Mutating an antibody against a plasmid stabilization protein

The target is a plasmid stabilization protein from Acetobacter orientalis: MTLRALYTLKFRPKAADAFNKLDKPKREQLAKKLQQRLLNPRVSSAQLRGDLAGLYKIKMKGIRAVYQVKDDEMILLVLVIDKRENDDVYK

The starting antibody Fv, numbered sequentially along each chain, is: VH: QVQLKESGPDLVQPSQTLSLTCTVSGFSITDYDVHWVRQPPGKGLEWVGTLYKKGKTDYNSALKSRLSISRDTSKNQVFLKLSSLETEDTAMYYCTRERGRTGLDDGFDYWGQGTSVTVSS VL: DIQMTQTTSSLSASLGDRVTFSCRASQDIEDDLNWYQQKPDGTVKLLIFYASSLASGVPSRFSGSGSGTDYSLTIANLEQEDFATYFCQQSDQFPLTFGSGTKLEIK

Folding the sequences together gives this model.
């Protein structure tokens, strides 16, 4: 059985900018996690609640990405990438 | 400066409804999520529920049938109502602000001083 | 629900000591772990968020570490104001849950 990604990865402009500004190791790690998520984008434990209900998260150390699943276009759209650890240390 | 302050009765009877007010200054409750957290005497902290900045709520399932959280945005206040009180509802009640943007949040960065509520006949 | 376990209920230490608090989650919480200080008068303060990020205004003698299910808070060079109760809390999923706390007492 060959698994194939049914969804294509896309980024909103601000998310693409944030992605490109990540350190290379973190950028590669996040890319791998996003590629894996393309195989099954609706993970119930990754669902956001409240104002972001219907959206999903991917977490890794120091970074969270928020994405939307768009079935009509078969895309996983990354909306936001948040670098929480480094920004808040220097406040 | 950011401040939250809880107010309400310190002594209530079983079967009554607890009504607490969280008065907020230094930020708008339309910009940050606000939580209620309680601590029974000598015990740990328990999350009670969340008021999201757009007005939606989430409740601890153990309390959901008796719990209502609401707000008055013009007064920058958040309200907690807990009905059918029992002695187990005796606790210090805190309101607190979620630090980060919704869904990506990094804990509760500002807490009220807490208000002590005793449920006793 | 994710259970947060702090197995040590109290610790004793002297001024200037280094202490470490432990916290274990019942499942991987992907660094969504916060630490709080509760003073005897009931006031609560965020110390560490996201497992290792220092909250604004918190002295650098506080640090957090860990990953997966096992997390730690360390206080170096203890000061008088550090004698308090310390709680961990997970933000990975609802319901948000806290550890039972570890009280730090003067020796």
């Amino acid at each position: 059985m060959t698994l194939r990604a049914l969804y294509t990865l896309k980024f909103r402009p601000k998310a693409a900018d944030a992605f490109n500004k990540l350190d290379k190791p973190k950028r590669e790690q996040l890319a791998k996690k996003l590629q894996q998520r393309l195989l099954n984008p609706r993970v119930s434990s990754a669902q956001l609640r409240g104002d972001l209900a219907g959206l999903y998260k991917i977490k890794m150390k120091g970074i969270r990405a928020v994405y939307q699943v768009k079935d009509d276009e078969m895309i996983l759209l990354v909306l936001v990438i948040d670098k929480r650890e480094n920004d808040d240390v220097y406040k | 400066q950011v401040q939250l302050k809880e107010s309400g009765p310190d002594l209530v009877q079983p079967s009554q409804t607890l009504s607490l007010t969280c008065t907020v200054s230094g930020f708008s409750i339309t910009d940050y999520d606000v939580h209620w957290v309680r601590q029974p005497p000598g015990k740990g902290l328990e999350w009670v529920g969340t008021l999201y900045k757009k007005g939606k709520t989430d409740y601890n399932s153990a309390l959901k049938s008796r719990l209502s959280i609401s707000r008055d945005t013009s007064k920058n206040q958040v309200f907690l109502k807990l009905s059918s009180l029992e002695t187990e509802d005796t606790a210090m009640y805190y309101c607190t602000r979620e630090r980060g943007r919704t869904g990506l949040d990094d804990g509760f960065d500002y807490w009220g001083q807490g208000t002590s509520v005793t449920v006793s006949s | 629900d994710i259970q947060m376990t702090q197995t040590t209920s109290s610790l004793s230490a002297s001024l200037g000591d280094r202490v470490t608090f432990s916290c274990r989650a019942s499942q991987d919480i992907e660094d969504d772990l916060n630490w709080y200080q509760q003073k005897p008068d009931g006031t609560v303060k965020l110390l560490i968020f996201y497992a290792s990020s220092l909250a604004s205004g918190v002295p650098s003698r506080f640090s957090g570490s860990g990953s997966g299910t096992d997390y730690s808070l360390t206080i170096a060079n203890l000061e008088q104001e550090d004698f308090a109760t310390y709680f961990c809390q997970q933000s990975d999923q609802f319901p948000l849950t806290f550890g039972s706390g570890t009280k730090l007492e003067i020796k």

All structures and outcomes here are model predictions, and none has been tested experimentally.

What happens with heavy Asp106→Ala and light Tyr50→Leu?

Prediction: Essentially no change, so the parent sequence stays. Heavy position 106 gives up a salt bridge to target Arg84. Light Leu50 still rests against that arginine but loses the tyrosine's contacts with target Met60 and Lys61. A new salt bridge from light Glu30 to target Lys33 may compensate.

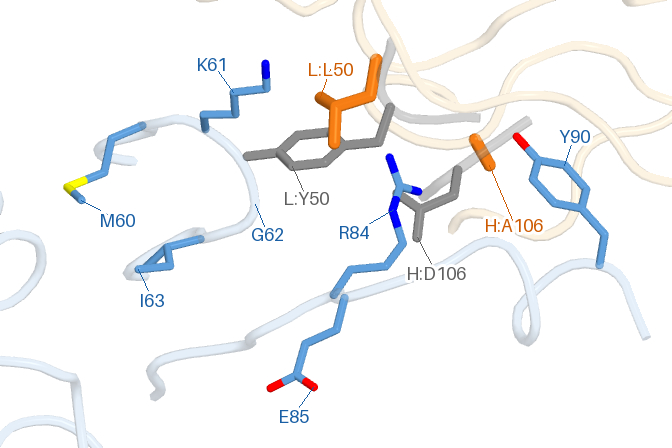
Light Tyr50→Leu and heavy Asp106→Ala near target Met60, Lys61 and Arg84, with old side chains gray, new ones orange and target residues blue. Throughout, dashed lines are the polar contacts of just the one model drawn; the discussion ignores those that don't recur across predictions.

How do heavy Tyr52→Trp and light Glu30→Ile fare?

Prediction: A gain, and both enter the parent sequence. In CDR-H2, the larger ring covers target Arg49 as well as Gly50. In CDR-L1, isoleucine adds target Met60 to the existing contact with Lys59, while neighboring light Asp31 forms a salt bridge to target Lys61. Broader nonpolar packing plausibly helps at either site.

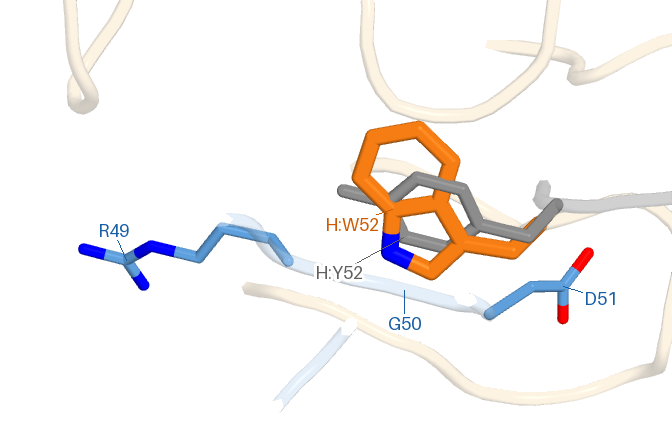
Heavy Tyr52→Trp beside target Arg49, Gly50 and Asp51.

What comes of combining heavy Asp31→Glu and Asp105→Leu with light Ser52→Glu and Ala55→Glu?

Prediction: The gain is large, and all four are kept. Heavy position 105 in CDR-H3 goes from grazing target Arg64 and Arg84 to making a backbone hydrogen bond with Arg64. Heavy Leu104 reaches target Val66, and light Ile29 gains a backbone hydrogen bond to target Lys59. The new glutamates make little or no contact. The loops may sit better, but no single mutation can be credited.

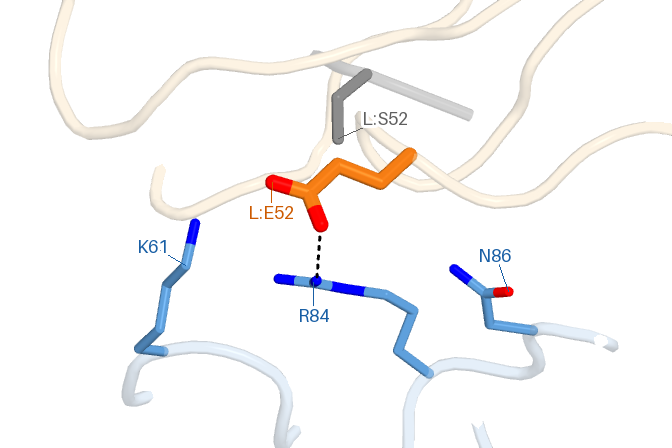
Light Ser52→Glu with target Lys61, Arg84 and Asn86.

What about light Ser53→Met with light Asp92→Trp?

Prediction: A large loss, with no reliable placement of the antibody, so both are discarded. Light Ser53 only brushes target Glu85, whereas light Asp92 in CDR-L3 has a salt bridge to target Lys59 and a backbone hydrogen bond to Lys57. Putting a bulky, neutral ring beside these lysines is the likelier cause.

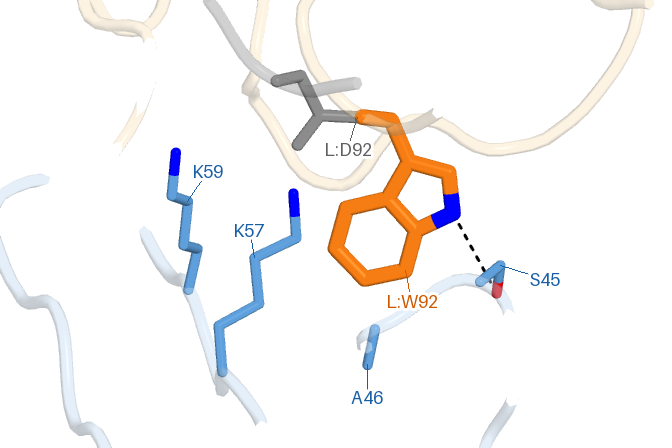
Light Asp92→Trp near target Lys57 and Lys59.

Suppose the mutations are light Asp32→Gly and Gln93→Tyr?

Prediction: The pair brings a large loss and an uncertain binding position, and is dropped. Glycine cannot replace the salt bridge from light Asp32 to target Lys59. Light Gln93 merely skims target Ser45, though a tyrosine there could also interfere.

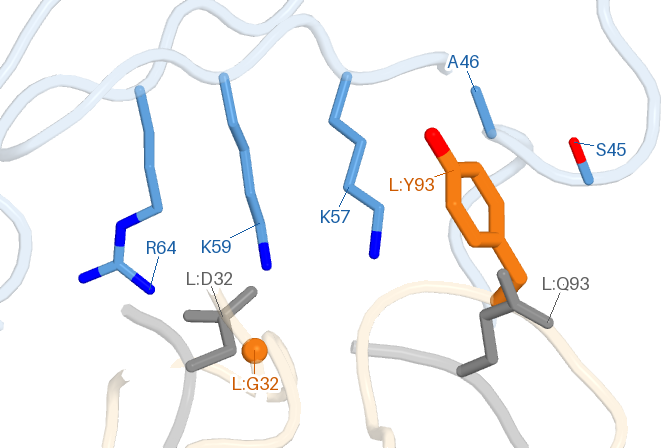
Light Asp32→Gly and Gln93→Tyr with target Ser45, Lys57, Lys59 and Arg64.

What follows from heavy Asp58→Asn and Asp106→Ser?

Prediction: A loss, leaving the parent sequence unchanged. Heavy Asn58 still lies against target Arg49 but lacks the aspartate's salt bridge and its hydrogen bond to the target Gly50 backbone. Heavy Ser106 abandons a salt bridge to target Arg64, the aspartate's partner in this parent. The antibody shifts, consistent with losing two charged anchors.

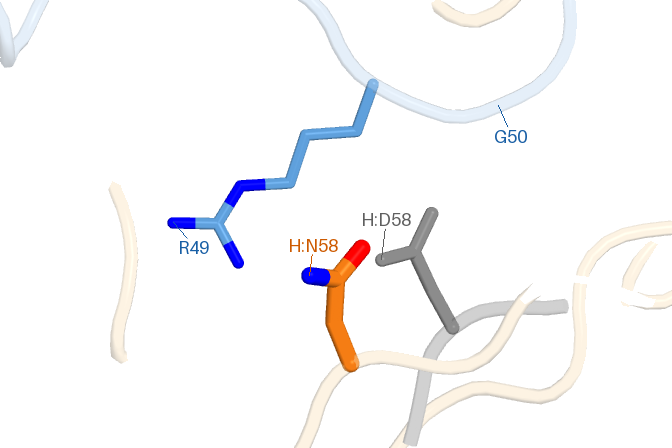
Heavy Asp58→Asn beside target Arg49 and Gly50.

What does light Phe49→Trp do in the framework?

Prediction: It gives a loss and is not kept. The phenylalanine has no stable target contact, and tryptophan only grazes target Glu85, so the contacts do not explain the result.

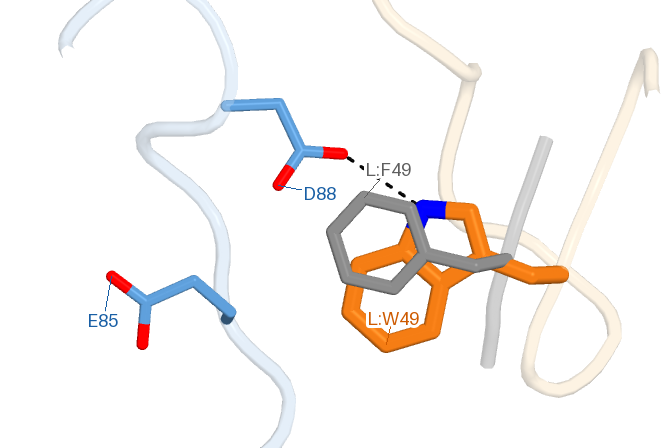
Light Phe49→Trp with target Glu85 and Asp88.

Where do heavy Asp106→Trp and light Glu52→Gln lead?

Prediction: To a loss, so neither is retained. Heavy Trp106 trades the salt bridge with target Arg64 for packing against target Asp82, and heavy Leu104 and Leu105 also let go of Arg64. Light Gln52 gains a hydrogen bond to target Arg84, apparently too little to offset this.

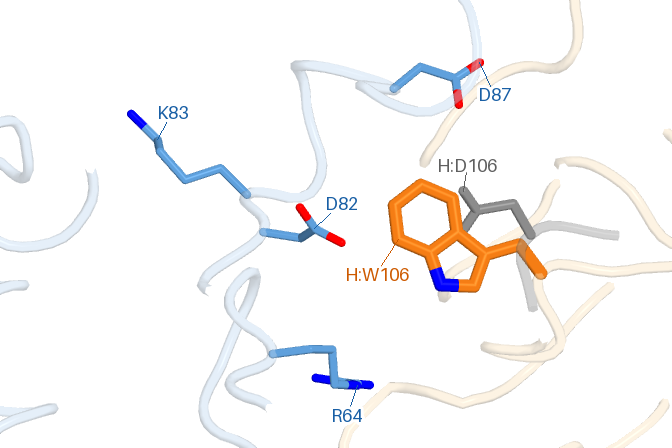
Heavy Asp106→Trp near target Arg64 and Asp82.

What is the effect of heavy Asp58→Thr with light Asp32→Glu?

Prediction: A large loss, with no dependable model of the complex, and both are rejected. Threonine removes the charge facing target Arg49. Glutamate keeps the charge facing target Lys59, but its extra length may not fit. This step cannot separate the two effects.

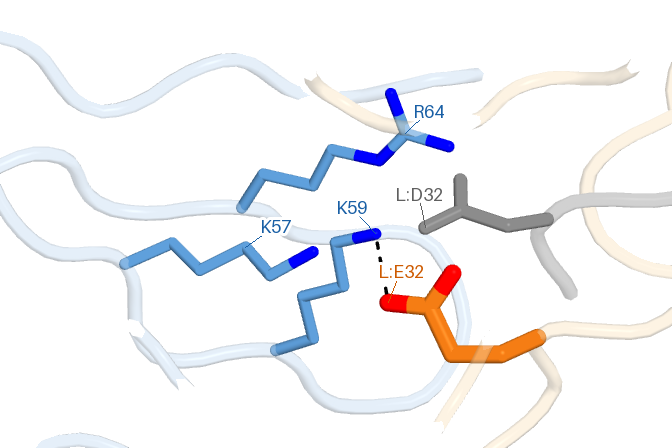
Light Asp32→Glu with target Lys57, Lys59 and Arg64.

How does the design respond to light Glu52→Gly and Asp92→Leu?

Prediction: It suffers a large loss and has no convincing placement, so the parent sequence stands. Light Glu52 hardly meets the target, while leucine at light 92 removes a salt bridge to target Lys59. Together with the tryptophan variant, this suggests that position 92 needs its charge, although neither mutation is made alone.

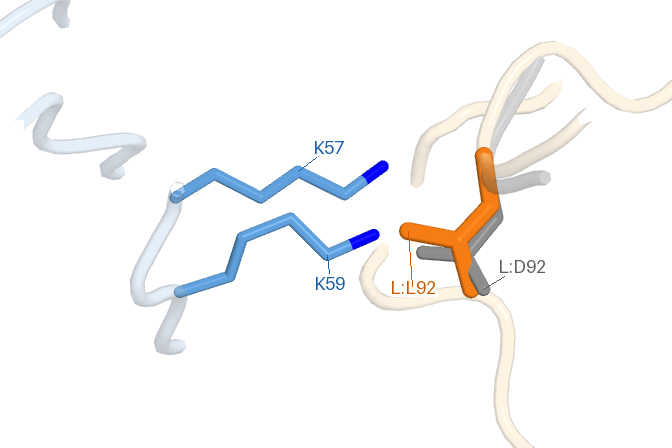
Light Asp92→Leu, overlaid on the parent's pose, beside target Lys57 and Lys59.

What if light Asp31→Tyr is the only mutation?

Prediction: The result is a gain, and it is carried forward. The salt bridge to target Lys61 disappears, but the ring lies against both Lys61 and Met60, while light Ile30 releases Met60. A lysine's long hydrocarbon stem and a neighboring methionine can suit an aromatic ring, and here that seems to outweigh charge pairing.

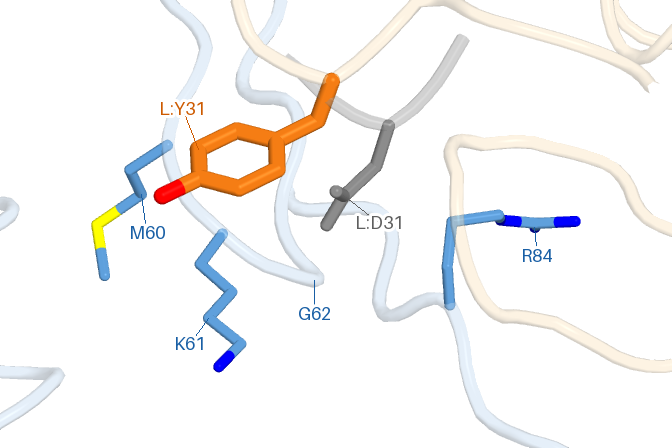
Light Asp31→Tyr beside target Met60 and Lys61.

What do heavy Thr102→Tyr and light Tyr31→Gln bring?

Prediction: A large loss, and both are set aside. Heavy Tyr102 reaches target Val80, where threonine only brushes target Leu52, and heavy Arg101 pairs with target Asp82. However, heavy Leu104 comes off target Leu48 and Leu52, and light Gln31 keeps target Lys61 but loses Met60. The forfeited hydrophobic packing probably outweighs the new contacts.

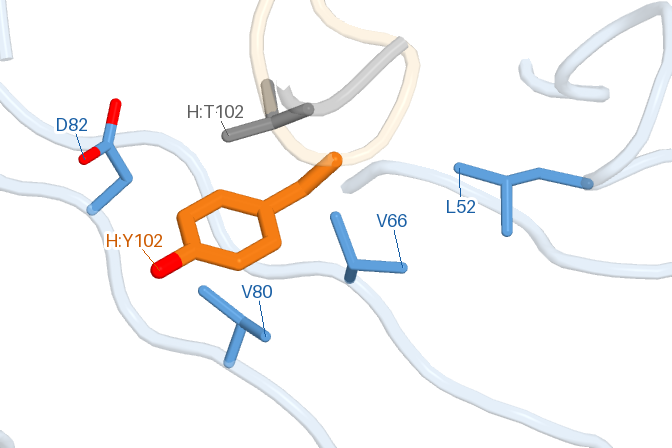
Heavy Thr102→Tyr among target Leu52, Val66, Val80 and Asp82.

And heavy Asp58→Pro on its own?

Prediction: This is a large loss, with the antibody's position unresolved, so aspartate stays. Proline removes the salt bridge to target Arg49 and may also distort the CDR-H2 backbone. The missing charge is common to the asparagine, threonine and proline variants, which suggests that it matters.

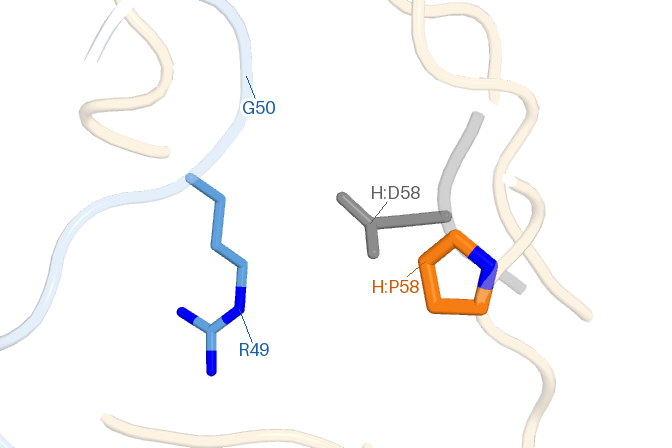
Heavy Asp58→Pro with target Arg49 and Gly50.

How do heavy Glu98→Asn and light Ser91→Thr turn out?

Prediction: They yield a gain and join the parent sequence. Heavy position 98 has no lasting target contact before or after, and light 91 remains at the fringe of target Lys57. Elsewhere, light Ile30 gains a backbone hydrogen bond to target Lys59, and light Gln93 bonds to the target Ser45 backbone. The benefit may be indirect, through loop shape.

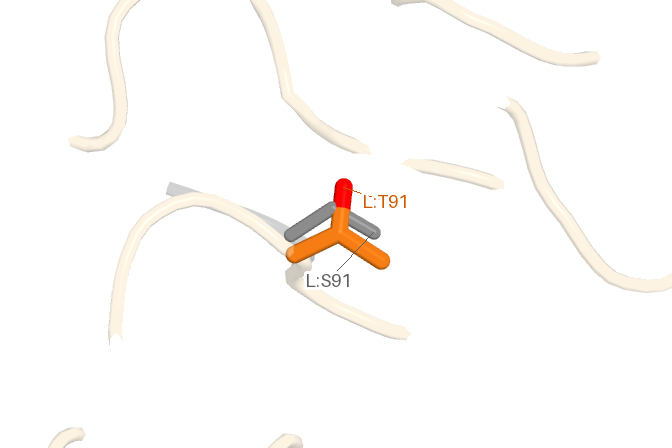
Light Ser91→Thr, with no target residue near enough to draw.

What results from light Ile29→Leu and Tyr31→Gly?

Prediction: A large loss, so neither is adopted. Light Leu29 preserves the backbone hydrogen bond to target Lys59, but Gly31 has no side chain to cover target Met60 and Lys61. Light Ile30 switches its hydrogen bond from target Lys59 to Arg64, and heavy Leu105 and Asp106 lose their bonds to that arginine. A flexible glycine may let the loop rearrange.

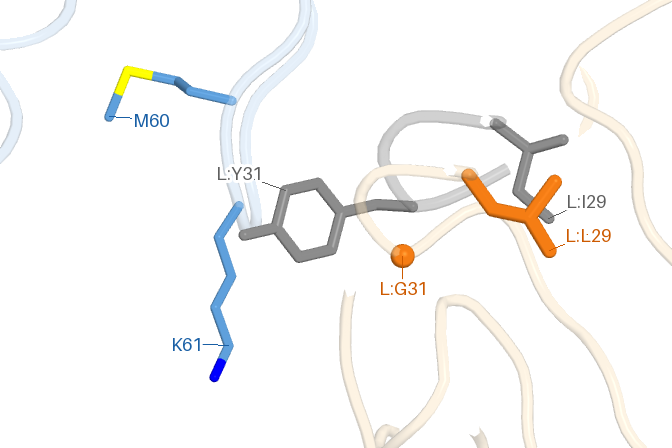
Light Tyr31→Gly and Ile29→Leu near target Met60 and Lys61.

What happens with heavy Lys53→Arg and light Phe94→Leu?

Prediction: A loss, and the parent sequence is retained. Heavy 53 still only skims target Asp51, and light 94 still touches target Arg49. Yet heavy Asp58 loses its salt bridge to Arg49, and heavy Lys56 its hydrogen bond to the target Gly50 backbone. The phenylalanine ring may help hold the arginine in place, though either mutation could be responsible.

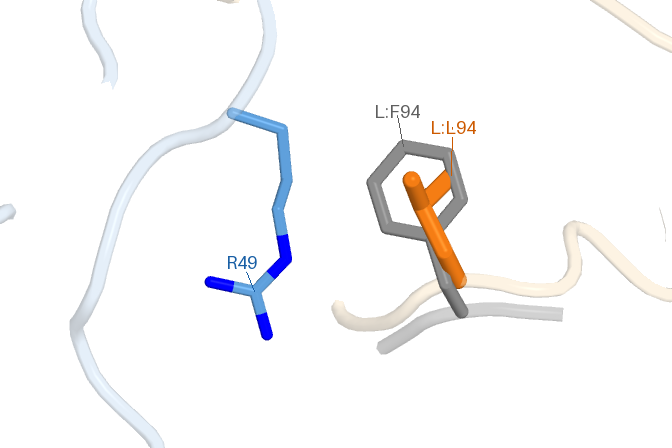
Light Phe94→Leu beside target Arg49.

The best design is the parent sequence formed by adding heavy Glu98→Asn and light Ser91→Thr, a large predicted gain over the start with a confidently modelled interface: VH: QVQLKESGPDLVQPSQTLSLTCTVSGFSITEYDVHWVRQPPGKGLEWVGTLWKKGKTDYNSALKSRLSISRDTSKNQVFLKLSSLETEDTAMYYCTRNRGRTGLLDGFDYWGQGTSVTVSS VL: DIQMTQTTSSLSASLGDRVTFSCRASQDIIYDLNWYQQKPDGTVKLLIFYAESLESGVPSRFSGSGSGTDYSLTIANLEQEDFATYFCQQTDQFPLTFGSGTKLEIK

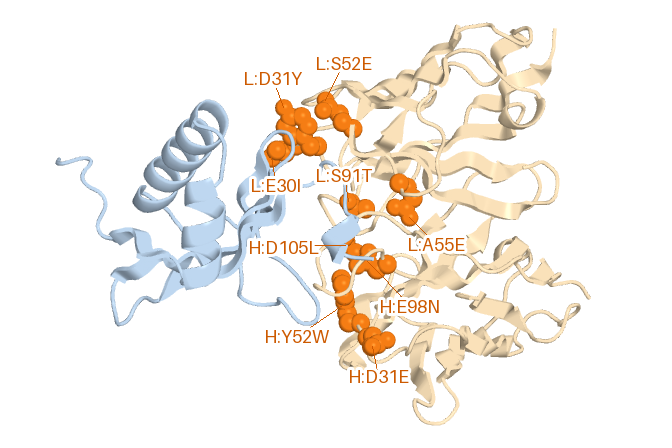
The final complex, with the target pale blue, the antibody pale orange and side chains that differ from the start as orange spheres.

What does this target want from a binder? The predictions favor short acidic side chains facing its basic residues: heavy Asp58 at target Arg49, heavy Asp106 at target Arg64, and light Asp32 and Asp92 at target Lys57 and Lys59. The evidence for all but heavy Asp58 comes from paired mutations.

They also favor nonpolar packing around those charges. Heavy Trp52 and light Phe94 lie against target Arg49, and heavy Leu104 covers target Leu48, Leu52 and Val66. Light Ile30 meets target Lys59, and light Tyr31 spans target Met60 and Lys61, where a ring does better than an acid. Backbone hydrogen bonds from light Ile29, light Ile30 and heavy Leu105 accompany this packing.

The models argue against replacing the four anchoring aspartates, stripping the ring from light 31, or adding bulk to CDR-H3 at the expense of the contacts that heavy Leu104 and Asp106 already make.